Client: My target is the biotin carboxyl carrier protein subunit of acetyl-CoA carboxylase from Pseudomonadota. What chemical problem does the site pose?

Consultant: Its strands and loops mix glutamates and arginines with small or greasy side chains, so a binder must cover nonpolar patches while accommodating both charges. All structures and outcomes here are computed, not measured.

Client: The target sequence is: TSTPLLGADSGVLVALEVAEGERVRAGQRVAILEAMKMEFEVKAPGGGIVRRLAASLGEPLEEGATLLFLEPTEDD

My starting antibody Fv, numbered sequentially along each chain, is: VH: QVQLVESGGGLVKPGGSLRLSCVSSGFTFSHSLMSWVRQAPGGGLEWVANINPDGSDIYYVDSVKGRFTSSRDNTKNSLFLQLNSLRAEDTGIYYCTRGDGITINWGQGTLVTVSS VL: DVVLTQSPLSLPVILGQPASISCRSSQSLVSSYSNSLLNWFQQRPGQSPRRLIYKISNRDSGVPERFSGSGSGTDFTLEISRVEAEDVGIYYCMQRGRVPYTFGQGTKVEIK

This is the structural model for those sequences.
Amino acid sequence: TSTPLLGADSGVLVALEVAEGERVRAGQRVAILEAMKMEFEVKAPGGGIVRRLAASLGEPLEEGATLLFLEPTEDD
Amino acid sequence: QVQLVESGGGLVKPGGSLRLSCVSSGFTFSHSLMSWVRQAPGGGLEWVANINPDGSDIYYVDSVKGRFTSSRDNTKNSLFLQLNSLRAEDTGIYYCTRGDGITINWGQGTLVTVSS
Amino acid sequence: DVVLTQSPLSLPVILGQPASISCRSSQSLVSSYSNSLLNWFQQRPGQSPRRLIYKISNRDSGVPERFSGSGSGTDFTLEISRVEAEDVGIYYCMQRGRVPYTFGQGTKVEIK
Repeated sequence: TSTPLLGADSGVLVALEVAEGERVRAGQRVAILEAMKMEFEVKAPGGGIVRRLAASLGEPLEEGATLLFLEPTEDD
Repeated sequence: QVQLVESGGGLVKPGGSLRLSCVSSGFTFSHSLMSWVRQAPGGGLEWVANINPDGSDIYYVDSVKGRFTSSRDNTKNSLFLQLNSLRAEDTGIYYCTRGDGITINWGQGTLVTVSS
Repeated sequence: DVVLTQSPLSLPVILGQPASISCRSSQSLVSSYSNSLLNWFQQRPGQSPRRLIYKISNRDSGVPERFSGSGSGTDFTLEISRVEAEDVGIYYCMQRGRVPYTFGQGTKVEIK
């Protein structure tokens, strides 16, 4: 079952570094948000497979917005 | 099995309008960013629009801003593209796709022809 | 906008022989915000495009190993190690690291 991966801060999505179907590892950077000339990295909380992208490059996002959905894997 | 089926294309004169639809199944449509991509008669591909899952943020390529409007109805698993003030340059096959990149799941496309 | 220029635009190939398609970007796809998000798509005759490779070199599920991608910065290559009849079609590179997302003009692969 896929779970949402949320941005911790508001900002513009300036990098979305993963593709649908890609396997990611815990701690892997998946996105960068920019606000007030500061960058905020968004990292995968655990290993998983990217199932749905829910935000696009250039999109202004509110705190807690869903960026993508991960299907967790057993490879932590 | 993922399916995306476009409809609503046709022959229209310059300045006219068309409304394209894309009905989907086999995935959670309400979670997905959806996109429109068009293919010109010479084969060239152009990203036209992105719409986020709740429809609150929509990107358009500059050549269609102010003329095209995308929307979605998550209760019917449906994506829409309203084409207004059509020009000859808008002629092409219009595809709906899942995701912000072009993913595995493209529709078969619907043909829009803009001709005098 | 990022312009992707493919070469050659027409590629006649011999079955069983290698083939190579070049994609050059007008801007580096490596920046403080992007990691060379360059994809390759295949469009067989009468079909919609399908993704073959994402992030330069990662094959999608079900894509034969004869397809490989490489490159960095501004220069990218798709290789088919041994061309098969089913590989006929048009191949496009595509970048999604900068808005608007853009495609190369396409390379038509056909059997001699």

What does the first step, light lysine 55 to histidine, do?

Consultant: Lys55 forms a salt bridge with target Glu22 and hydrogen-bonds to the target's Glu17 backbone. Predicted affinity falls, and no reliable pose emerges. Histidine, shorter and mostly neutral, probably cannot replace those links.

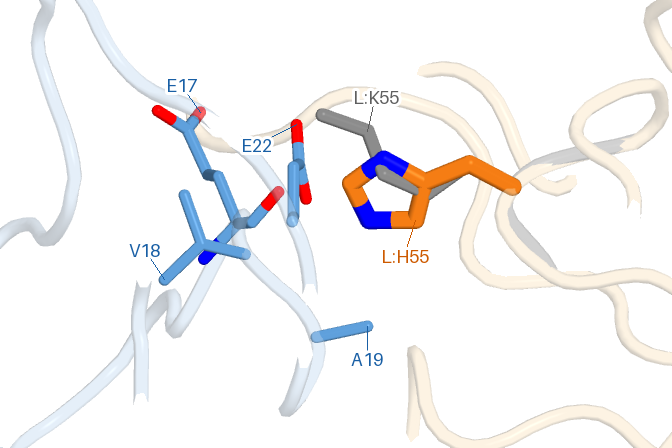
Light lysine 55 to histidine, overlaid on the earlier pose near target Glu17 and Glu22, with the old side chain gray, the new orange and the target blue. In every panel, a dashed line is a polar contact in that particular model; a bond that most other predictions lack is treated as absent in the text.

Client: And heavy arginine 98 to aspartate?

Consultant: Arg98 pairs with target Glu20 but lies near target Arg52. The variant is superior by the score and becomes the reference. Aspartate reverses the arrangement, bridging to Arg52 while sitting near Glu20, and heavy Phe27 now meets Arg52 too. Complementing that arginine seems to matter more here.

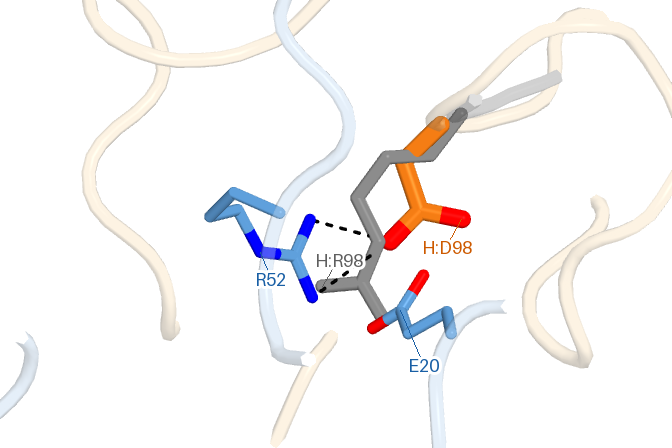
Heavy arginine 98 to aspartate, with target Glu20 and Arg52.

Client: What about heavy leucine 33 to valine?

Consultant: Leu33 makes a backbone hydrogen bond with target Leu53 and rests against target Ala54, Ala55 and Ser56. Predicted affinity rises, so this edit joins the reference. Valine retains everything except the Ser56 contact, and may simply fit this stretch more comfortably.

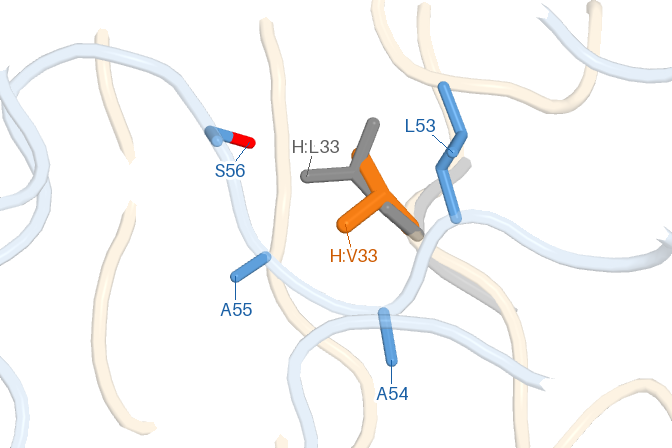
Heavy leucine 33 to valine, with target Leu53 through Ser56.

Client: Heavy asparagine 52 to tyrosine?

Consultant: Asn52 hydrogen-bonds to target Glu59. The variant is far inferior by the score, and its placement is uncertain. The ring is probably too bulky for the space the small amide fills.

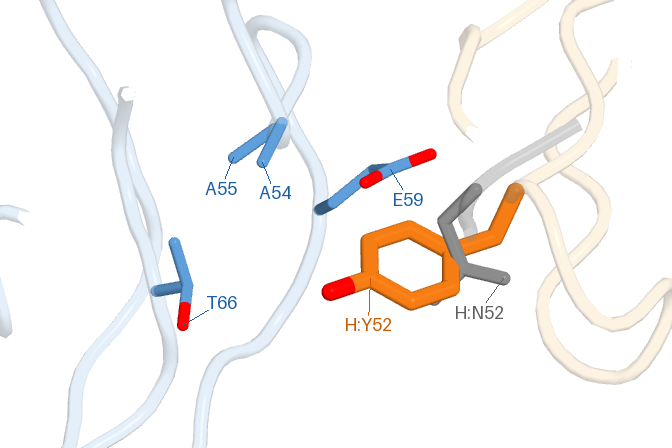
Heavy asparagine 52 to tyrosine, with target Ala54, Ala55 and Glu59.

Client: Suppose we take heavy aspartate 98 to arginine.

Consultant: Asp98 holds the salt bridge to target Arg52. Predicted affinity falls sharply on restoring arginine, with no dependable pose. Renewed repulsion from Arg52 is the likely cause, so aspartate stays.

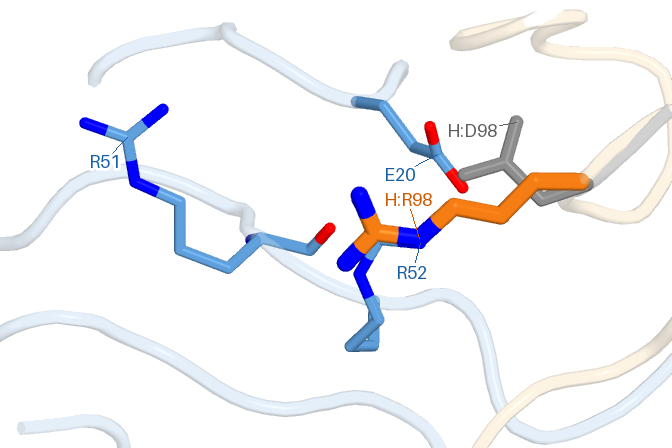
Heavy aspartate 98 to arginine, overlaid on the earlier pose near target Glu20 and Arg52.

Client: How does heavy aspartate 100 to serine fare?

Consultant: Asp100 hydrogen-bonds to target Ser56. Predicted affinity holds about level, and the reference stands. Serine bonds to the target's Ala55 backbone instead, apparently an even trade.

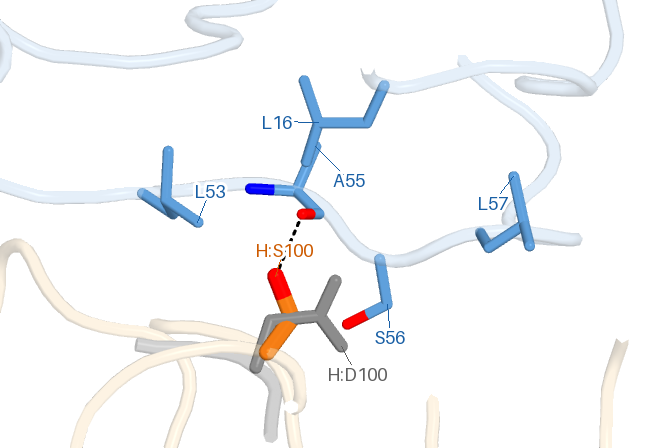
Heavy aspartate 100 to serine, with target Ala55, Ser56 and Leu57.

Client: And heavy histidine 31 to lysine?

Consultant: His31 lies against target Arg52 and Phe69. Lysine is inferior by the score. It keeps Phe69 but loses Arg52, perhaps because a flexible, positive chain sits less well beside arginine than a flat ring does.

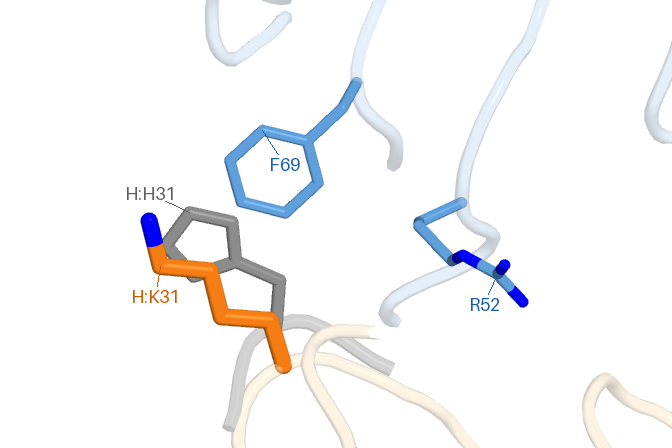
Heavy histidine 31 to lysine, with target Arg52 and Phe69.

Client: What of heavy aspartate 100 to glutamine?

Consultant: The contact at stake is again the hydrogen bond to target Ser56. Predicted affinity is essentially unchanged, so aspartate remains. Glutamine keeps that bond and leans on Ser56, suggesting that the charge is dispensable.

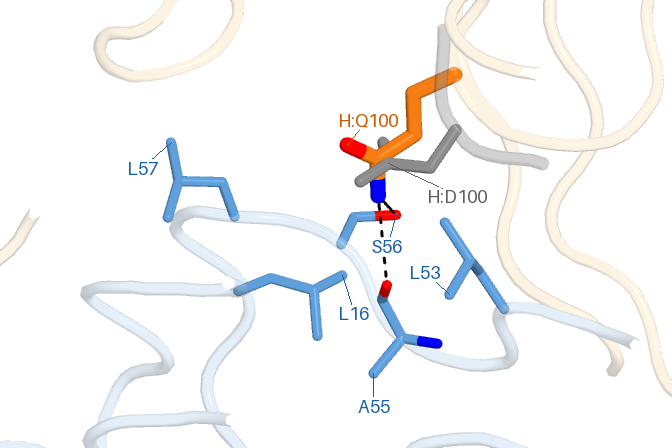
Heavy aspartate 100 to glutamine, with target Ala55, Ser56 and Leu57.

Client: Heavy glycine 99 to leucine?

Consultant: Gly99 only grazes target Glu20 and Leu53. Predicted affinity falls steeply, and the complex cannot be modelled with confidence. There may be no room for leucine, or the loop may need glycine's backbone freedom.

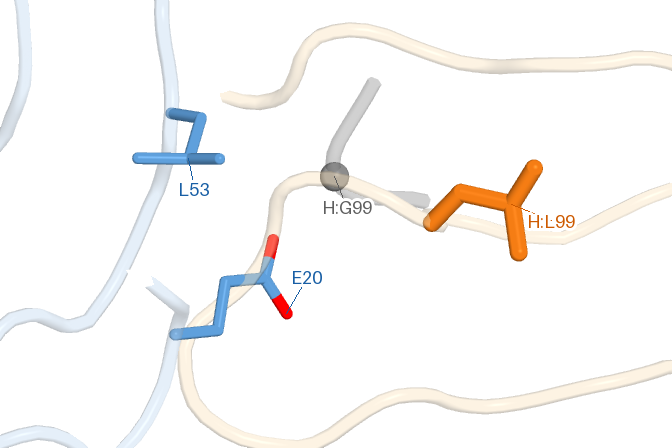
Heavy glycine 99 to leucine, overlaid on the earlier pose near target Glu20 and Leu53.

Client: Then heavy histidine 31 to isoleucine?

Consultant: His31 spans target Arg52 and Phe69, and replacing it gives a design inferior by the score. Like lysine, isoleucine keeps only Phe69. Since it is neutral, the lost Arg52 contact explains both results better than charge does.

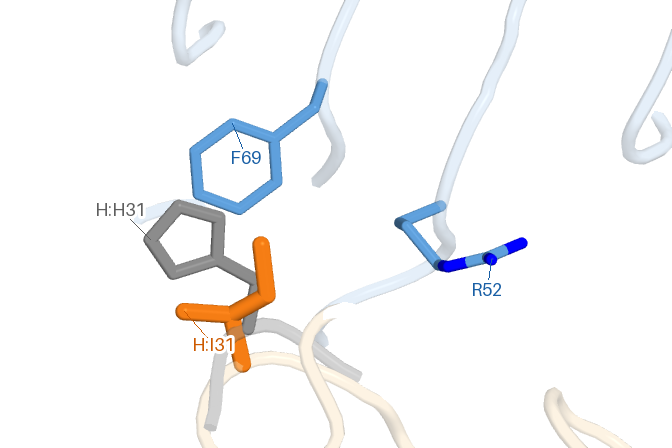
Heavy histidine 31 to isoleucine, with target Arg52 and Phe69.

Client: What happens with light leucine 37 to methionine?

Consultant: Leu37 rests on target Glu17. Predicted affinity rises, making this the new reference. Methionine keeps that contact, while light Arg96 gains packing against target Leu16. The unbranched chain may let its neighbours settle closer.

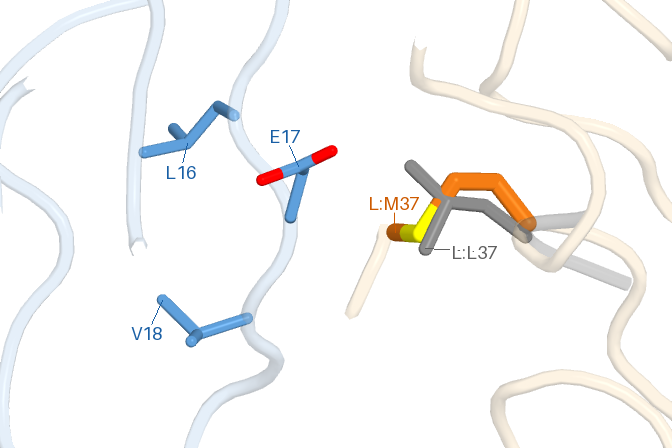
Light leucine 37 to methionine, with target Leu16, Glu17 and Val18.

Client: And heavy proline 53 to aspartate?

Consultant: Pro53 sits against target Ala54. By the score, aspartate is inferior. It still touches Ala54, so the contacts leave this unexplained, though a carboxylate may suit a methyl group poorly, and proline may brace the loop.

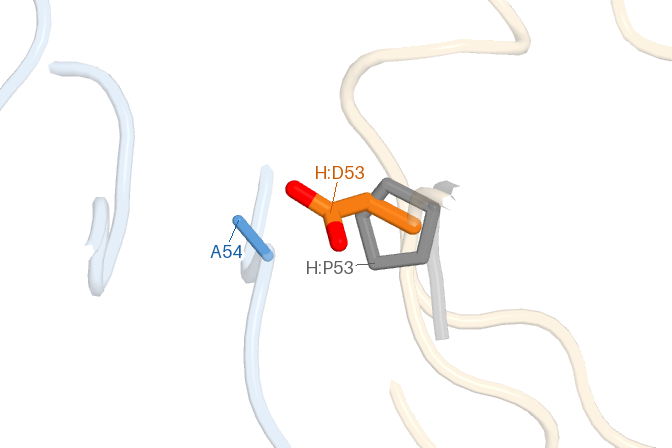
Heavy proline 53 to aspartate, with target Ala54.

Client: Light tyrosine 54 to arginine?

Consultant: This framework tyrosine covers target Ala19 and Glu22. Predicted affinity falls a long way. Arginine touches Glu22 without forming a salt bridge and loses Ala19, so the ring's broad packing seems worth more than an opposite charge.

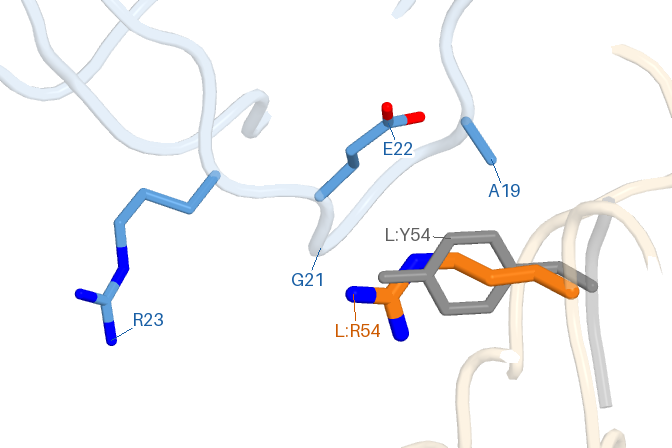
Light tyrosine 54 to arginine, with target Ala19, Glu22 and Arg23.

Client: How about heavy asparagine 105 to arginine?

Consultant: In the reference, Asn105 hydrogen-bonds to target Glu20. The variant comes out inferior by the score. Arginine makes a salt bridge with Glu20 but also approaches target Arg52, and that repulsion plausibly outweighs the gain, as at heavy position 98.

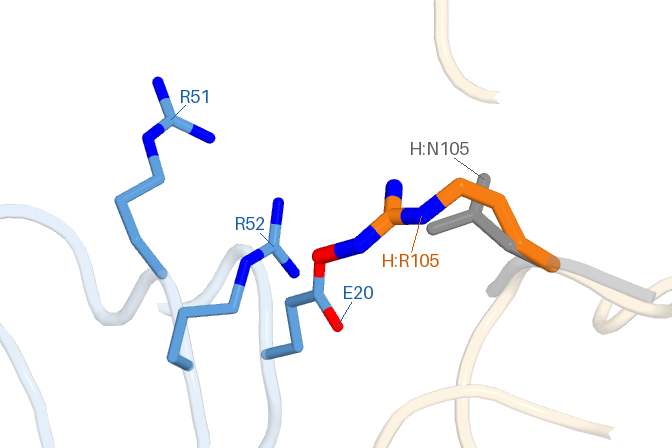
Heavy asparagine 105 to arginine, with target Glu20, Arg51 and Arg52.

Client: Light serine 34 to aspartate?

Consultant: Ser34 just brushes target Ala15. Predicted affinity hardly moves, and the edit is not kept. Aspartate skims target Glu17, and heavy Asp100 loses its bond to target Ser56. Light position 34 looks peripheral.

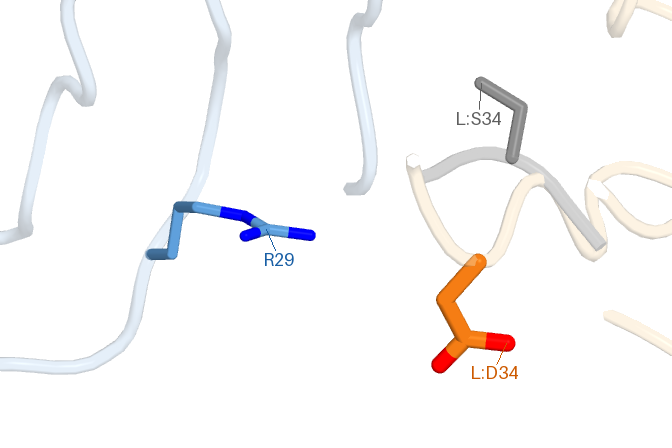
Light serine 34 to aspartate near target Arg29, with the old binder overlaid on the new pose.

Client: And light tyrosine 33 to arginine?

Consultant: Tyr33 lies on target Ile32 and Glu39, hydrogen-bonding to the latter. The two designs are about equal by the score, so tyrosine stays. Arginine touches target Val14 and forms salt bridges with target Glu34 and Glu39. Losing the Ile32 contact and the bond from heavy Asp100 to target Ser56 may offset those gains.

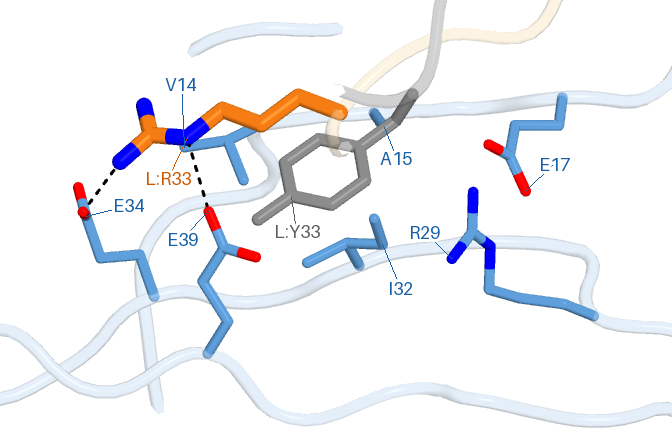
Light tyrosine 33 to arginine, with target Val14, Ile32, Glu34 and Glu39.

Client: What about heavy aspartate 100 to methionine?

Consultant: Asp100 now hydrogen-bonds to target Ser56 and the target's Leu57 backbone. Predicted affinity falls. Methionine touches target Leu16 and Ser56 without hydrogen bonding, and light Arg96 loses its packing on Leu16. Since serine and glutamine are tolerated, this spot seems to prefer a polar group.

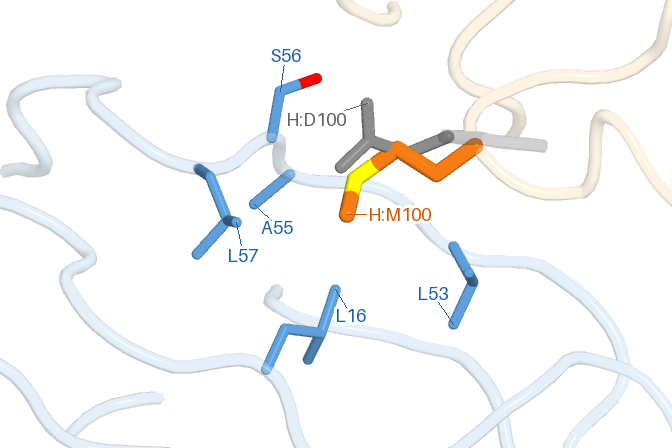
Heavy aspartate 100 to methionine, with target Leu16, Ser56 and Leu57.

Client: And light arginine 96 to tyrosine?

Consultant: Arg96 lies along target Leu16 and hydrogen-bonds to its backbone. Tyrosine is markedly inferior by the score. It makes only glancing contact with target Leu16, Val18, Ala19 and Leu57, although heavy Ile102 gains contact with target Leu53. Losing the backbone anchor is the likely cost.

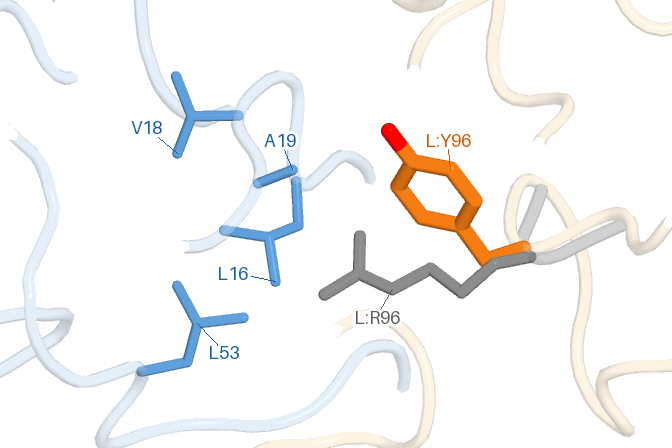
Light arginine 96 to tyrosine, with target Leu16, Val18, Ala19 and Leu53.

Client: Which design is best overall?

Consultant: The one carrying heavy arginine 98 to aspartate, heavy leucine 33 to valine and light leucine 37 to methionine. Its predicted affinity is far above the start's, with moderate confidence in the modelled interface.

Its sequence is: VH: QVQLVESGGGLVKPGGSLRLSCVSSGFTFSHSVMSWVRQAPGGGLEWVANINPDGSDIYYVDSVKGRFTSSRDNTKNSLFLQLNSLRAEDTGIYYCTDGDGITINWGQGTLVTVSS VL: DVVLTQSPLSLPVILGQPASISCRSSQSLVSSYSNSMLNWFQQRPGQSPRRLIYKISNRDSGVPERFSGSGSGTDFTLEISRVEAEDVGIYYCMQRGRVPYTFGQGTKVEIK

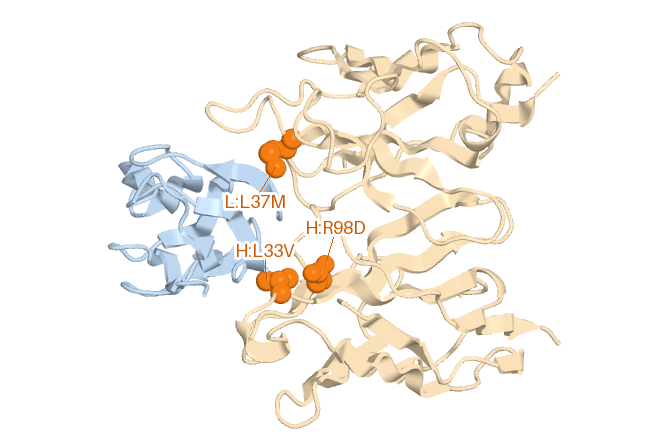
The whole final complex, with the target pale blue, the binder pale orange and the changed side chains as orange spheres.

Client: So what does this target want from a binder?

Consultant: Around target Arg52, the predictions favor an acid at heavy 98 and histidine at heavy 31. Along target Leu53 to Glu59, they favor compact valine at heavy 33, proline at heavy 53, a small amide at heavy 52 and a polar side chain at heavy 100. From target Leu16 to Glu22, they favor light Arg96 and Lys55 bonding to the backbone, light Tyr54 and Met37 for packing, and neutral heavy Asn105 beside Glu20. Light 33 and 34 appear more forgiving.

They argue against positive charge near target Arg52, even when it pairs with Glu20, against bulk at heavy 52 or 99, and against giving up the light chain's backbone hydrogen bonds or the ring covering target Ala19.